A site that mixes exposed hydrophobic side chains with hydroxyls, backbone groups and charges poses a double problem: a binder must cover the nonpolar surface while compensating the polar groups for the water they lose. Here the target is a pyridoxamine 5'-phosphate oxidase N-terminal domain-containing protein from the Microgenomates group, and the binder is an 87-residue minibinder. All structures and binding outcomes are computational estimates, and none has been measured.

Target sequence: MSNKERLFQFFSSHPLMVISTVDANGKPQSAVVGFGQTEKLELFFGTSNTTRKYKNLNANSHVAAVIGWEEATVQYEGEARELVPGEELEQYKEAYYTKSPSSRQFGELPDERFFLITPKWIRYTDVKTHEVFEITL

Starting binder: SEEEKEKEFRKLKSDLKALIVGAKQEKPELIPQLEKIMGKAIKAKNAKELKEVAEEFLKFVQDNGFEPQLIGLVMDTLAKIKELDAQ

This is the structural model for those sequences.
């Protein structure tokens, strides 16, 4: 199994991430959110348009995230873009609802907004086996 | 196997605790009540006890109008805990 396939499987089995975004002044802020993933290792998540995360990502597209905090952890850096209503968004939503079925009933609320994060750099660390690998994208 | 069940329990417990932290971040004014729920999550020793905590937490976030994404994640985590408890 390739390292990309291993990361996809890791993301598929981990429902939560800690994301870090920056405000207009460059100050970092963090939050716990759910996420979906693609085979290209993109991350998909939704948030209300009233949150600091929403405002931050419209001012600065840079994102850092941590996924997994038990025996293995992923450090992830990427850039976000807001997804507009349309076919693309609905495809990402359906993939996410497969991972998080209960989110379907809430995803159609009028204040919900959605972002796709494209990866630039990822590091996988397994502290139990001491394995470490990186991917630059 | 029993080893795989124990690993799944630890992961689900960790996920539930992370969601409780997310709730504290969303509504800091409710931290005292959320700390009581967190204490129960920390003390939970098996899937049955963790299920009871997750049910209490789900009711709390529904009753207090937390973000829909958080409620959905709690519901999904509870469903997985119920599956583990049924094994």
């Amino acid at each position: 199994m390739s390292n990309k396939e291993r990361l996809f499987q890791f993301f598929s089995s981990h429902p939560l991430m800690v994301i870090s975004t920056v405000d207009a002044n460059g100050k970092p802020q963090s939050a716990v959110v759910g996420f979906g993933q693609t085979e290209k290792l993109e991350l998909f998540f939704g948030t209300s348009n009233t949150t600091r995360k929403y405002k931050n990502l419209n001012a600065n597209s840079h994102v850092a995230a941590v996924i997994g905090w038990e025996e293995a952890t992923v450090q992830y850096e990427g850039e976000a873009r807001e997804l507009v209503p349309g076919e693309e968004l609905e495809q990402y939503k359906e993939a996410y609802y497969t991972k998080s079925p209960s989110s379907r009933q809430f995803g159609e609320l009028p204040d919900e907004r959605f972002f796709l994060i494209t990866p630039k750099w990822i590091r996988y660390t397994d502290v139990k086996t001491h394995e470490v690998f990186e991917i630059t994208l | 196997s029993e080893e795989e069940k124990e690993k799944e329990f630890r992961k689900l417990k960790s996920d539930l605790k992370a969601l409780i932290v997310g709730a504290k971040q969303e509504k800091p004014e409710l931290i005292p009540q959320l700390e009581k729920i967190m204490g129960k999550a920390i003390k939970a020793k098996n899937a049955k006890e963790l299920k009871e905590v997750a049910e209490e937490f789900l009711k709390f976030v529904q009753d207090n109008g937390f973000e829909p994404q958080l409620i959905g994640l709690v519901m999904d985590t509870l469903a997985k805990i119920k599956e583990l408890d049924a094994q």

Two binder helices face the target. On helix 1, Ser14 hydrogen-bonds to target Trp69 and Glu70, and Leu19 rests against target Leu16. On helix 4, Pro68 meets target Phe106 and Leu109, and Asp76 hydrogen-bonds to target Ser102. Each trial mutates the best design so far, the incumbent, and is compared with it.

## Trial 1: Gly72Ala

The predicted affinity of Gly72Ala comes out ahead of the starting design's. Glycine, on helix 4, only grazes target Ser102, Ser103 and Phe106. Alanine fits against all three, and binder Asp76 gains a hydrogen bond to target Ser100. The methyl probably fills a small gap and may also steady the helix. This variant becomes the incumbent.

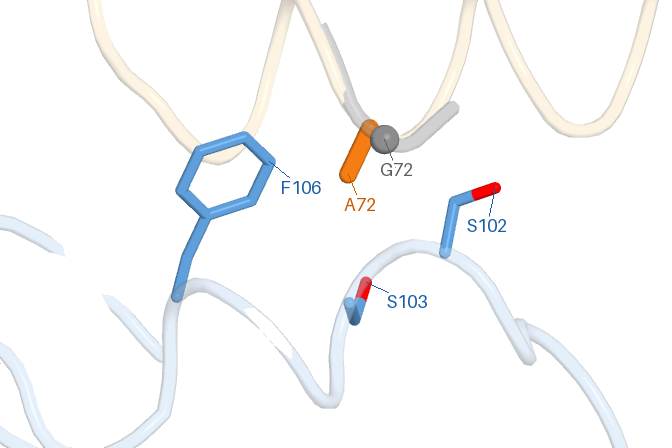
Gly72Ala, with the old residue in gray, the new in orange, and target Ser102, Ser103 and Phe106 in blue. Only one of the repeated predictions is pictured each time, with dashes for its possible hydrogen bonds; a bond that most other predictions lack is treated as absent in the text.

## Trial 2: Ala18Leu + Pro68His

Relative to the incumbent, Ala18Leu + Pro68His leaves the modelled association about the same. On helix 1, leucine makes fuller contact than alanine with target Leu16, Val32 and Trp69, while histidine keeps proline's partners. The added contact brings no evident net benefit, and neither mutation is kept.

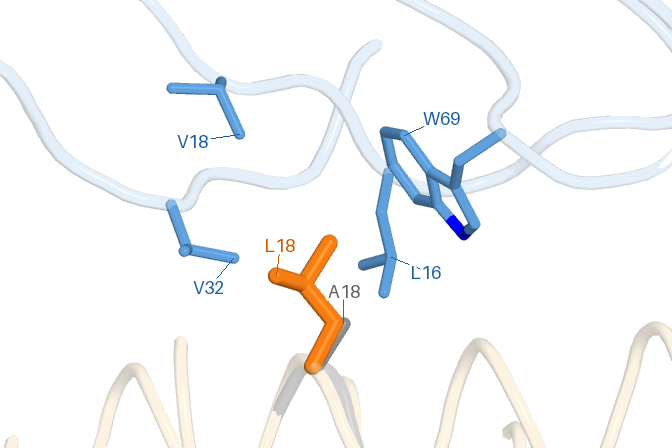
Ala18Leu beside target Leu16, Val18, Val32 and Trp69.

## Trial 3: Lys43Ala

The binder receives Lys43Ala, and the predicted outcome for binding is essentially no change. Neither side chain at this helix 2 position makes lasting contact with the target. Binder Asp15 loses contact with target Leu16, apparently at little cost. The incumbent stays.

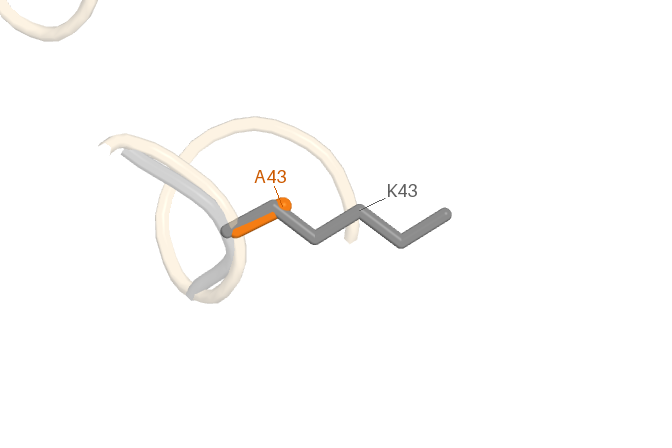
Lys43Ala, with no target residue near enough to draw.

## Trial 4: Asp15Arg + Pro68His

Asp15Arg + Pro68His is expected to leave the complex about as stable as before. Arginine, like aspartate, lies against target Pro15 and Leu16, and histidine again keeps proline's partners. Binder Glu67 gains polar bonds to target Thr47, Ser48 and Lys53, but binder Arg10 loses a salt bridge to target Glu71, and Ser14 its hydrogen bond to target Trp69. These shifts may cancel. The pair is dropped.

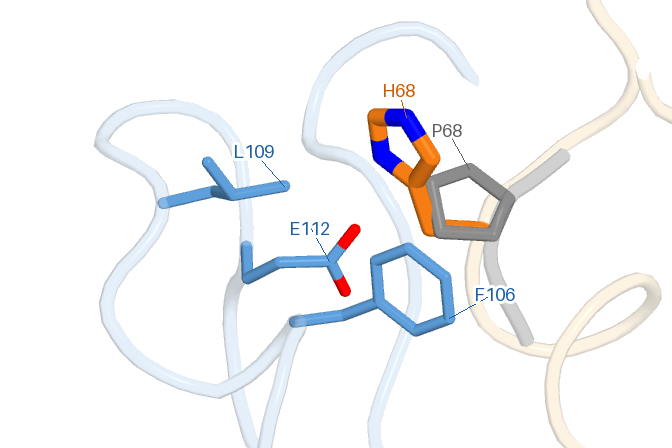
Pro68His beside target Phe106, Leu109 and Glu112.

## Trial 5: Lys11Arg

When Lys11Arg is applied, predicted binding persists roughly unchanged. Lysine, on helix 1, leans on target His14, whereas arginine hydrogen-bonds to the backbone of target Ser13. With the charge preserved, this looks like an even trade, and lysine stays.

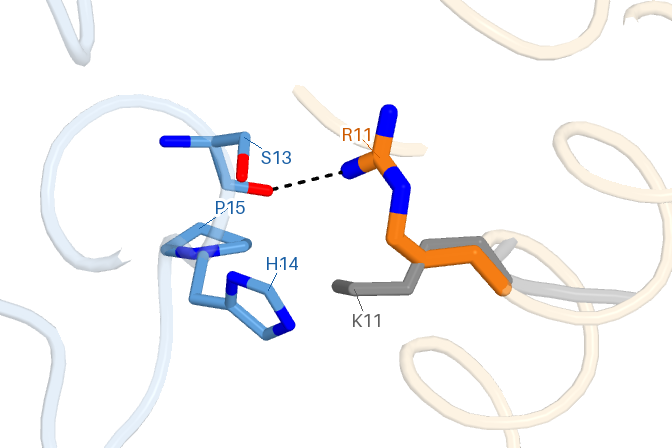
Lys11Arg beside target Ser13, His14 and Pro15.

## Trial 6: Met75Tyr

Variant Met75Tyr is modelled as a poorer binder. Methionine, on helix 4, lies against target Ser102, which tyrosine hardly reaches. A rigid ring probably follows this surface less well than a flexible chain. Despite a new salt bridge from binder Lys7 to target Glu71, the variant is set aside.

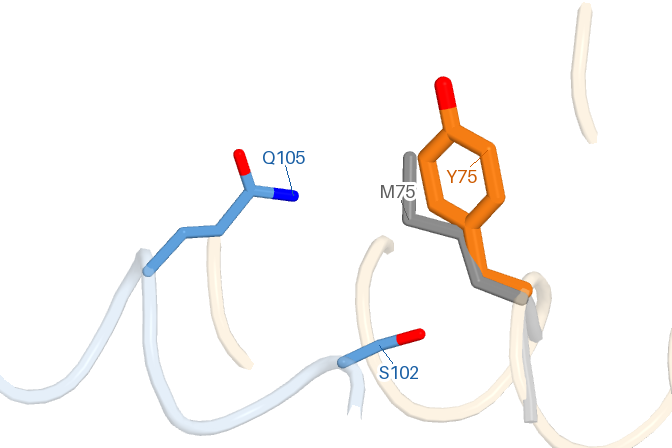
Met75Tyr beside target Ser102 and Gln105.

## Trial 7: Leu19Lys

The computed affinity of Leu19Lys falls far behind the incumbent's. Both side chains touch target Leu16, but lysine brings a charge to a hydrophobic contact, where shedding water is likely costly. Binder Arg10, Ser14 and Asp15 also lose contacts, although binder Gln25 gains a hydrogen bond to the backbone of target Val32. Leucine stays.

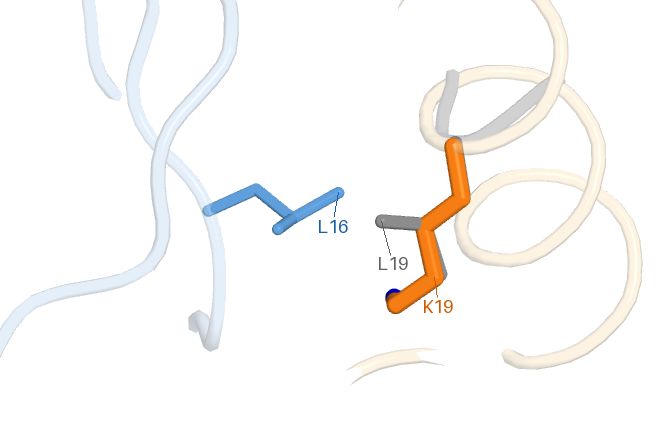
Leu19Lys beside target Leu16.

## Trial 8: Ala72Pro + Leu73Ser

Relative to the incumbent, Ala72Pro + Leu73Ser scarcely alters the predicted association. Compact proline keeps alanine's partners, while serine largely gives up leucine's contact with target Leu16 and Gly34. Binder Pro68 loses touch with target Phe106, but binder Glu67 gains hydrogen bonds to target Thr47 and Ser48. The effects of the two mutations cannot be separated, and neither is kept.

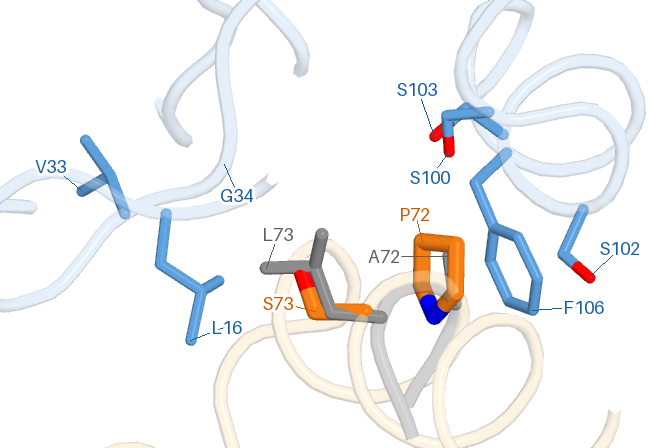
Ala72Pro + Leu73Ser amid target residues including Leu16, Gly34, Ser102, Ser103 and Phe106.

## Trial 9: Ser14Lys + Asp76Gln

The binder receives Ser14Lys + Asp76Gln, and the computed outcome is a steep decline in binding. Lysine replaces serine's hydrogen bonds to target Trp69 and Glu70 with a salt bridge to Glu70. Glutamine keeps aspartate's hydrogen bonds to target Ser102 but loses the one to Ser100, and binder Ala72 and Met75 lose their fit against Ser102. Either mutation could be responsible, and both are dropped.

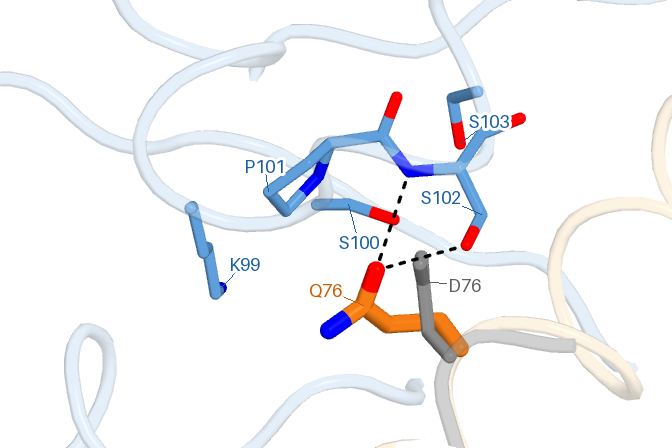
Asp76Gln beside target Lys99 through Ser103.

## Trial 10: Ala72Met

Ala72Met is expected to weaken the complex greatly. Methionine meets target Ser102, Ser103 and Phe106 as alanine does, but binder Met75 loses contact with target Ser102. The longer chain probably crowds a space that suits a methyl. Alanine stays.

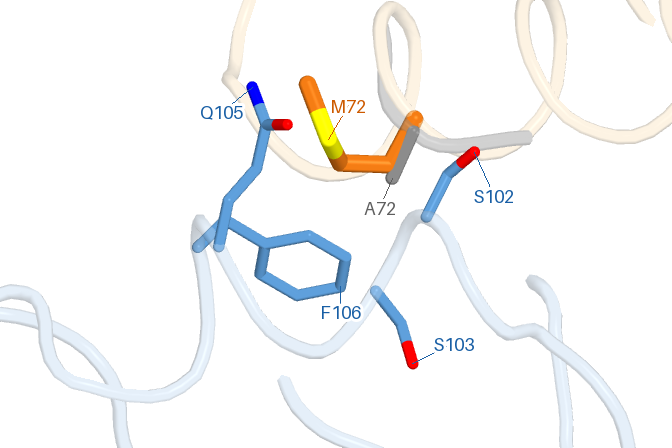
Ala72Met beside target Ser102, Ser103, Gln105 and Phe106.

## Trial 11: Ala72Leu

When Ala72Leu is applied, modelled binding weakens sharply. Leucine has the same target partners as alanine, so the contacts alone do not explain the loss. Since leucine is comfortable in helices, bulk is the likelier cause. The incumbent stands.

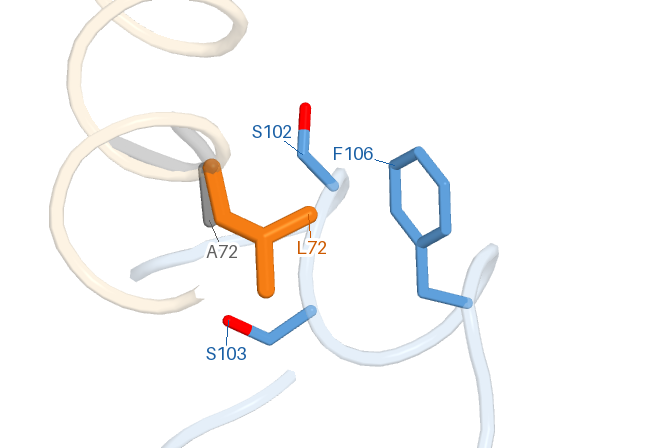
Ala72Leu beside target Ser102, Ser103 and Phe106.

## Trial 12: Ala18Glu

Variant Ala18Glu is predicted to be a compromised binder. Alanine lightly brushes target Leu16, Val32 and Trp69, whereas glutamate presses against Leu16. Leucine is tolerated here as part of trial 2, so the trouble is probably a carboxylate among nonpolar groups, more than size. The mutation is dropped.

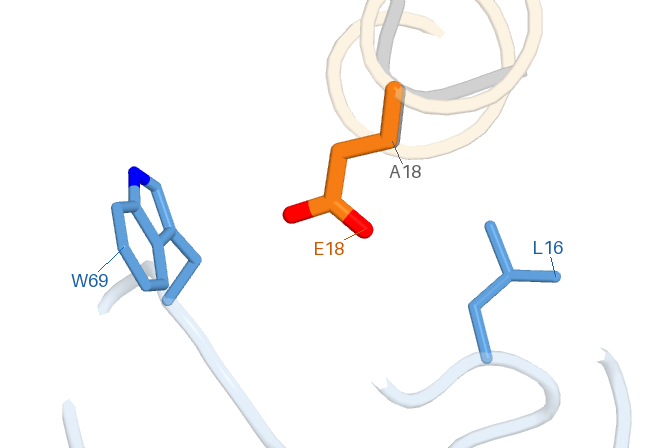
Ala18Glu beside target Leu16 and Trp69.

## Trial 13: Ala72Asn

The predicted affinity of Ala72Asn comes out far behind the incumbent's. Asparagine keeps alanine's partners, and binder Gln69 gains a hydrogen bond to the backbone of target Gly46. Crowding is again plausible, perhaps worsened by burying an amide that finds no hydrogen bond to the target. Alanine remains.

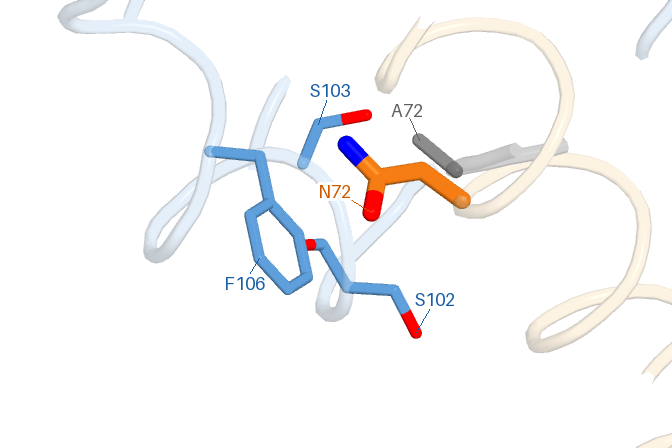
Ala72Asn beside target Ser102, Ser103 and Phe106.

## Trial 14: Ile31Thr + Pro68Tyr

Relative to the incumbent, Ile31Thr + Pro68Tyr strengthens the computed association. Position 31, on helix 2, has no persistent target contact before or after. Tyrosine takes over proline's contacts with target Phe106 and Leu109, while the binder's loop residue Glu67 gains a hydrogen bond to the backbone of target Ser48 and a salt bridge to target Lys53. A broad ring may suit the hydrophobic patch, but neither mutation is tested alone. Both are carried forward.

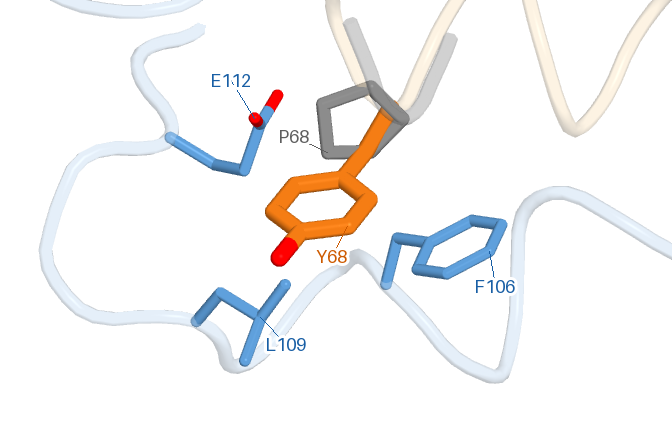
Pro68Tyr beside target Phe106, Leu109 and Glu112.

## Trial 15: Asp76Ala

The binder receives Asp76Ala, and the predicted outcome is a large decline in binding. Aspartate hydrogen-bonds to target Ser100 and to both the side chain and backbone of Ser102, near the start of a helix, where a carboxylate is often favorable. A methyl cannot make these bonds, and a new one from the backbone of binder Ala72 to target Ser102 apparently fails to compensate. Aspartate stays.

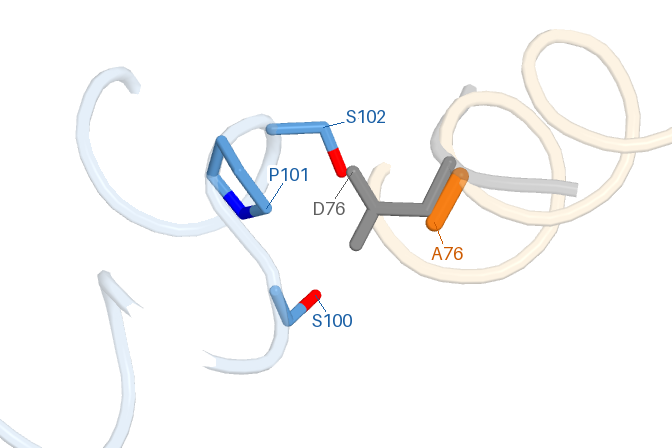
Asp76Ala beside target Ser100, Pro101 and Ser102.

## Trial 16: Gln25Leu

Gln25Leu is expected to strengthen the complex. Both side chains only skim the target strand at Ser30, Ala31 and Val32, so the contacts leave the gain unexplained. Leucine may shed water more easily or stabilize helix 1. It joins the incumbent.

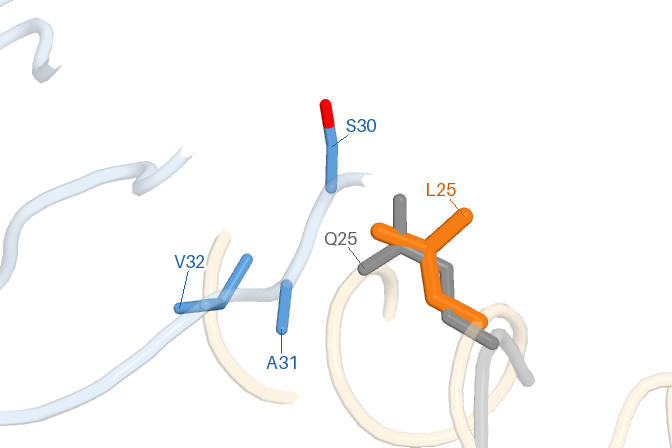
Gln25Leu beside target Ser30, Ala31 and Val32.

## Trial 17: Asp85Ala

When Asp85Ala is applied, computed binding stays about level. Neither residue engages the target consistently from this far end of helix 4, and the mutation is not kept.

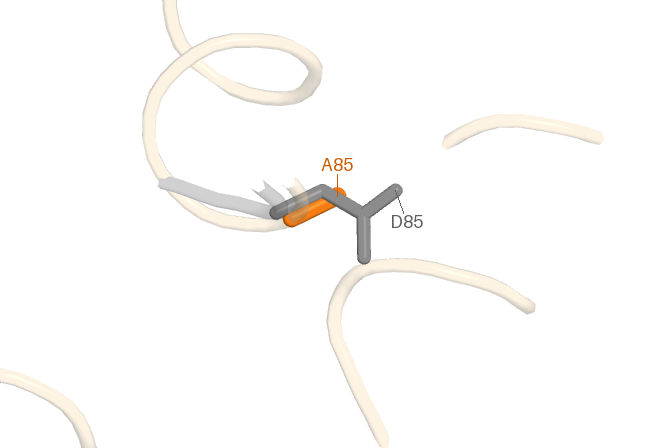
Asp85Ala, with no target residue near enough to draw.

## The resulting design

The best design carries Gln25Leu + Ile31Thr + Pro68Tyr + Gly72Ala. It is predicted to bind far better than the start, and its interface is modelled with confidence.

Final binder: SEEEKEKEFRKLKSDLKALIVGAKLEKPELTPQLEKIMGKAIKAKNAKELKEVAEEFLKFVQDNGFEYQLIALVMDTLAKIKELDAQ

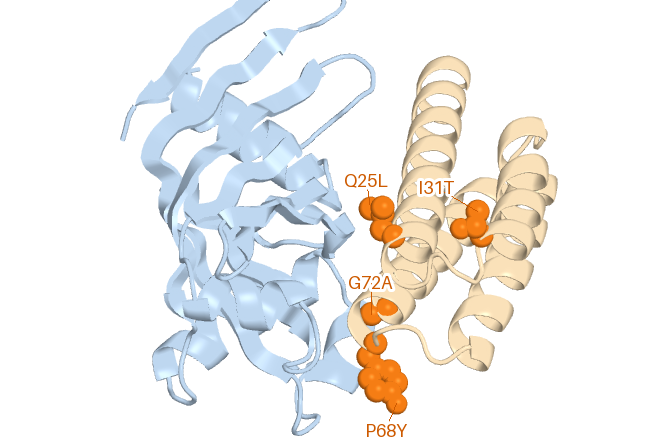
The final complex, with the target pale blue, the binder pale orange, and side chains that differ from the start as orange spheres.

## What this target wants

On binder helix 4, the predictions favor a compact alanine at 72, flexible methionine over tyrosine at 75, and aspartate at 76 to hydrogen-bond with target Ser100 and Ser102. Tyrosine at 68, against target Phe106 and Leu109, is favored in combination with binder Thr31.

On binder helix 1, they favor nonpolar residues facing the target's strands: alanine at 18 and leucine at 19 and 25. The best design also keeps Ser14 bonded to target Trp69 and Glu70, though its separate contribution is untested.

The predictions argue against glutamate at 18, lysine at 19, side chains as large as asparagine, leucine or methionine at 72, and removing the carboxylate at 76. An added contact is not enough in itself: the favored side chains match both the space and the polarity of the surface they face.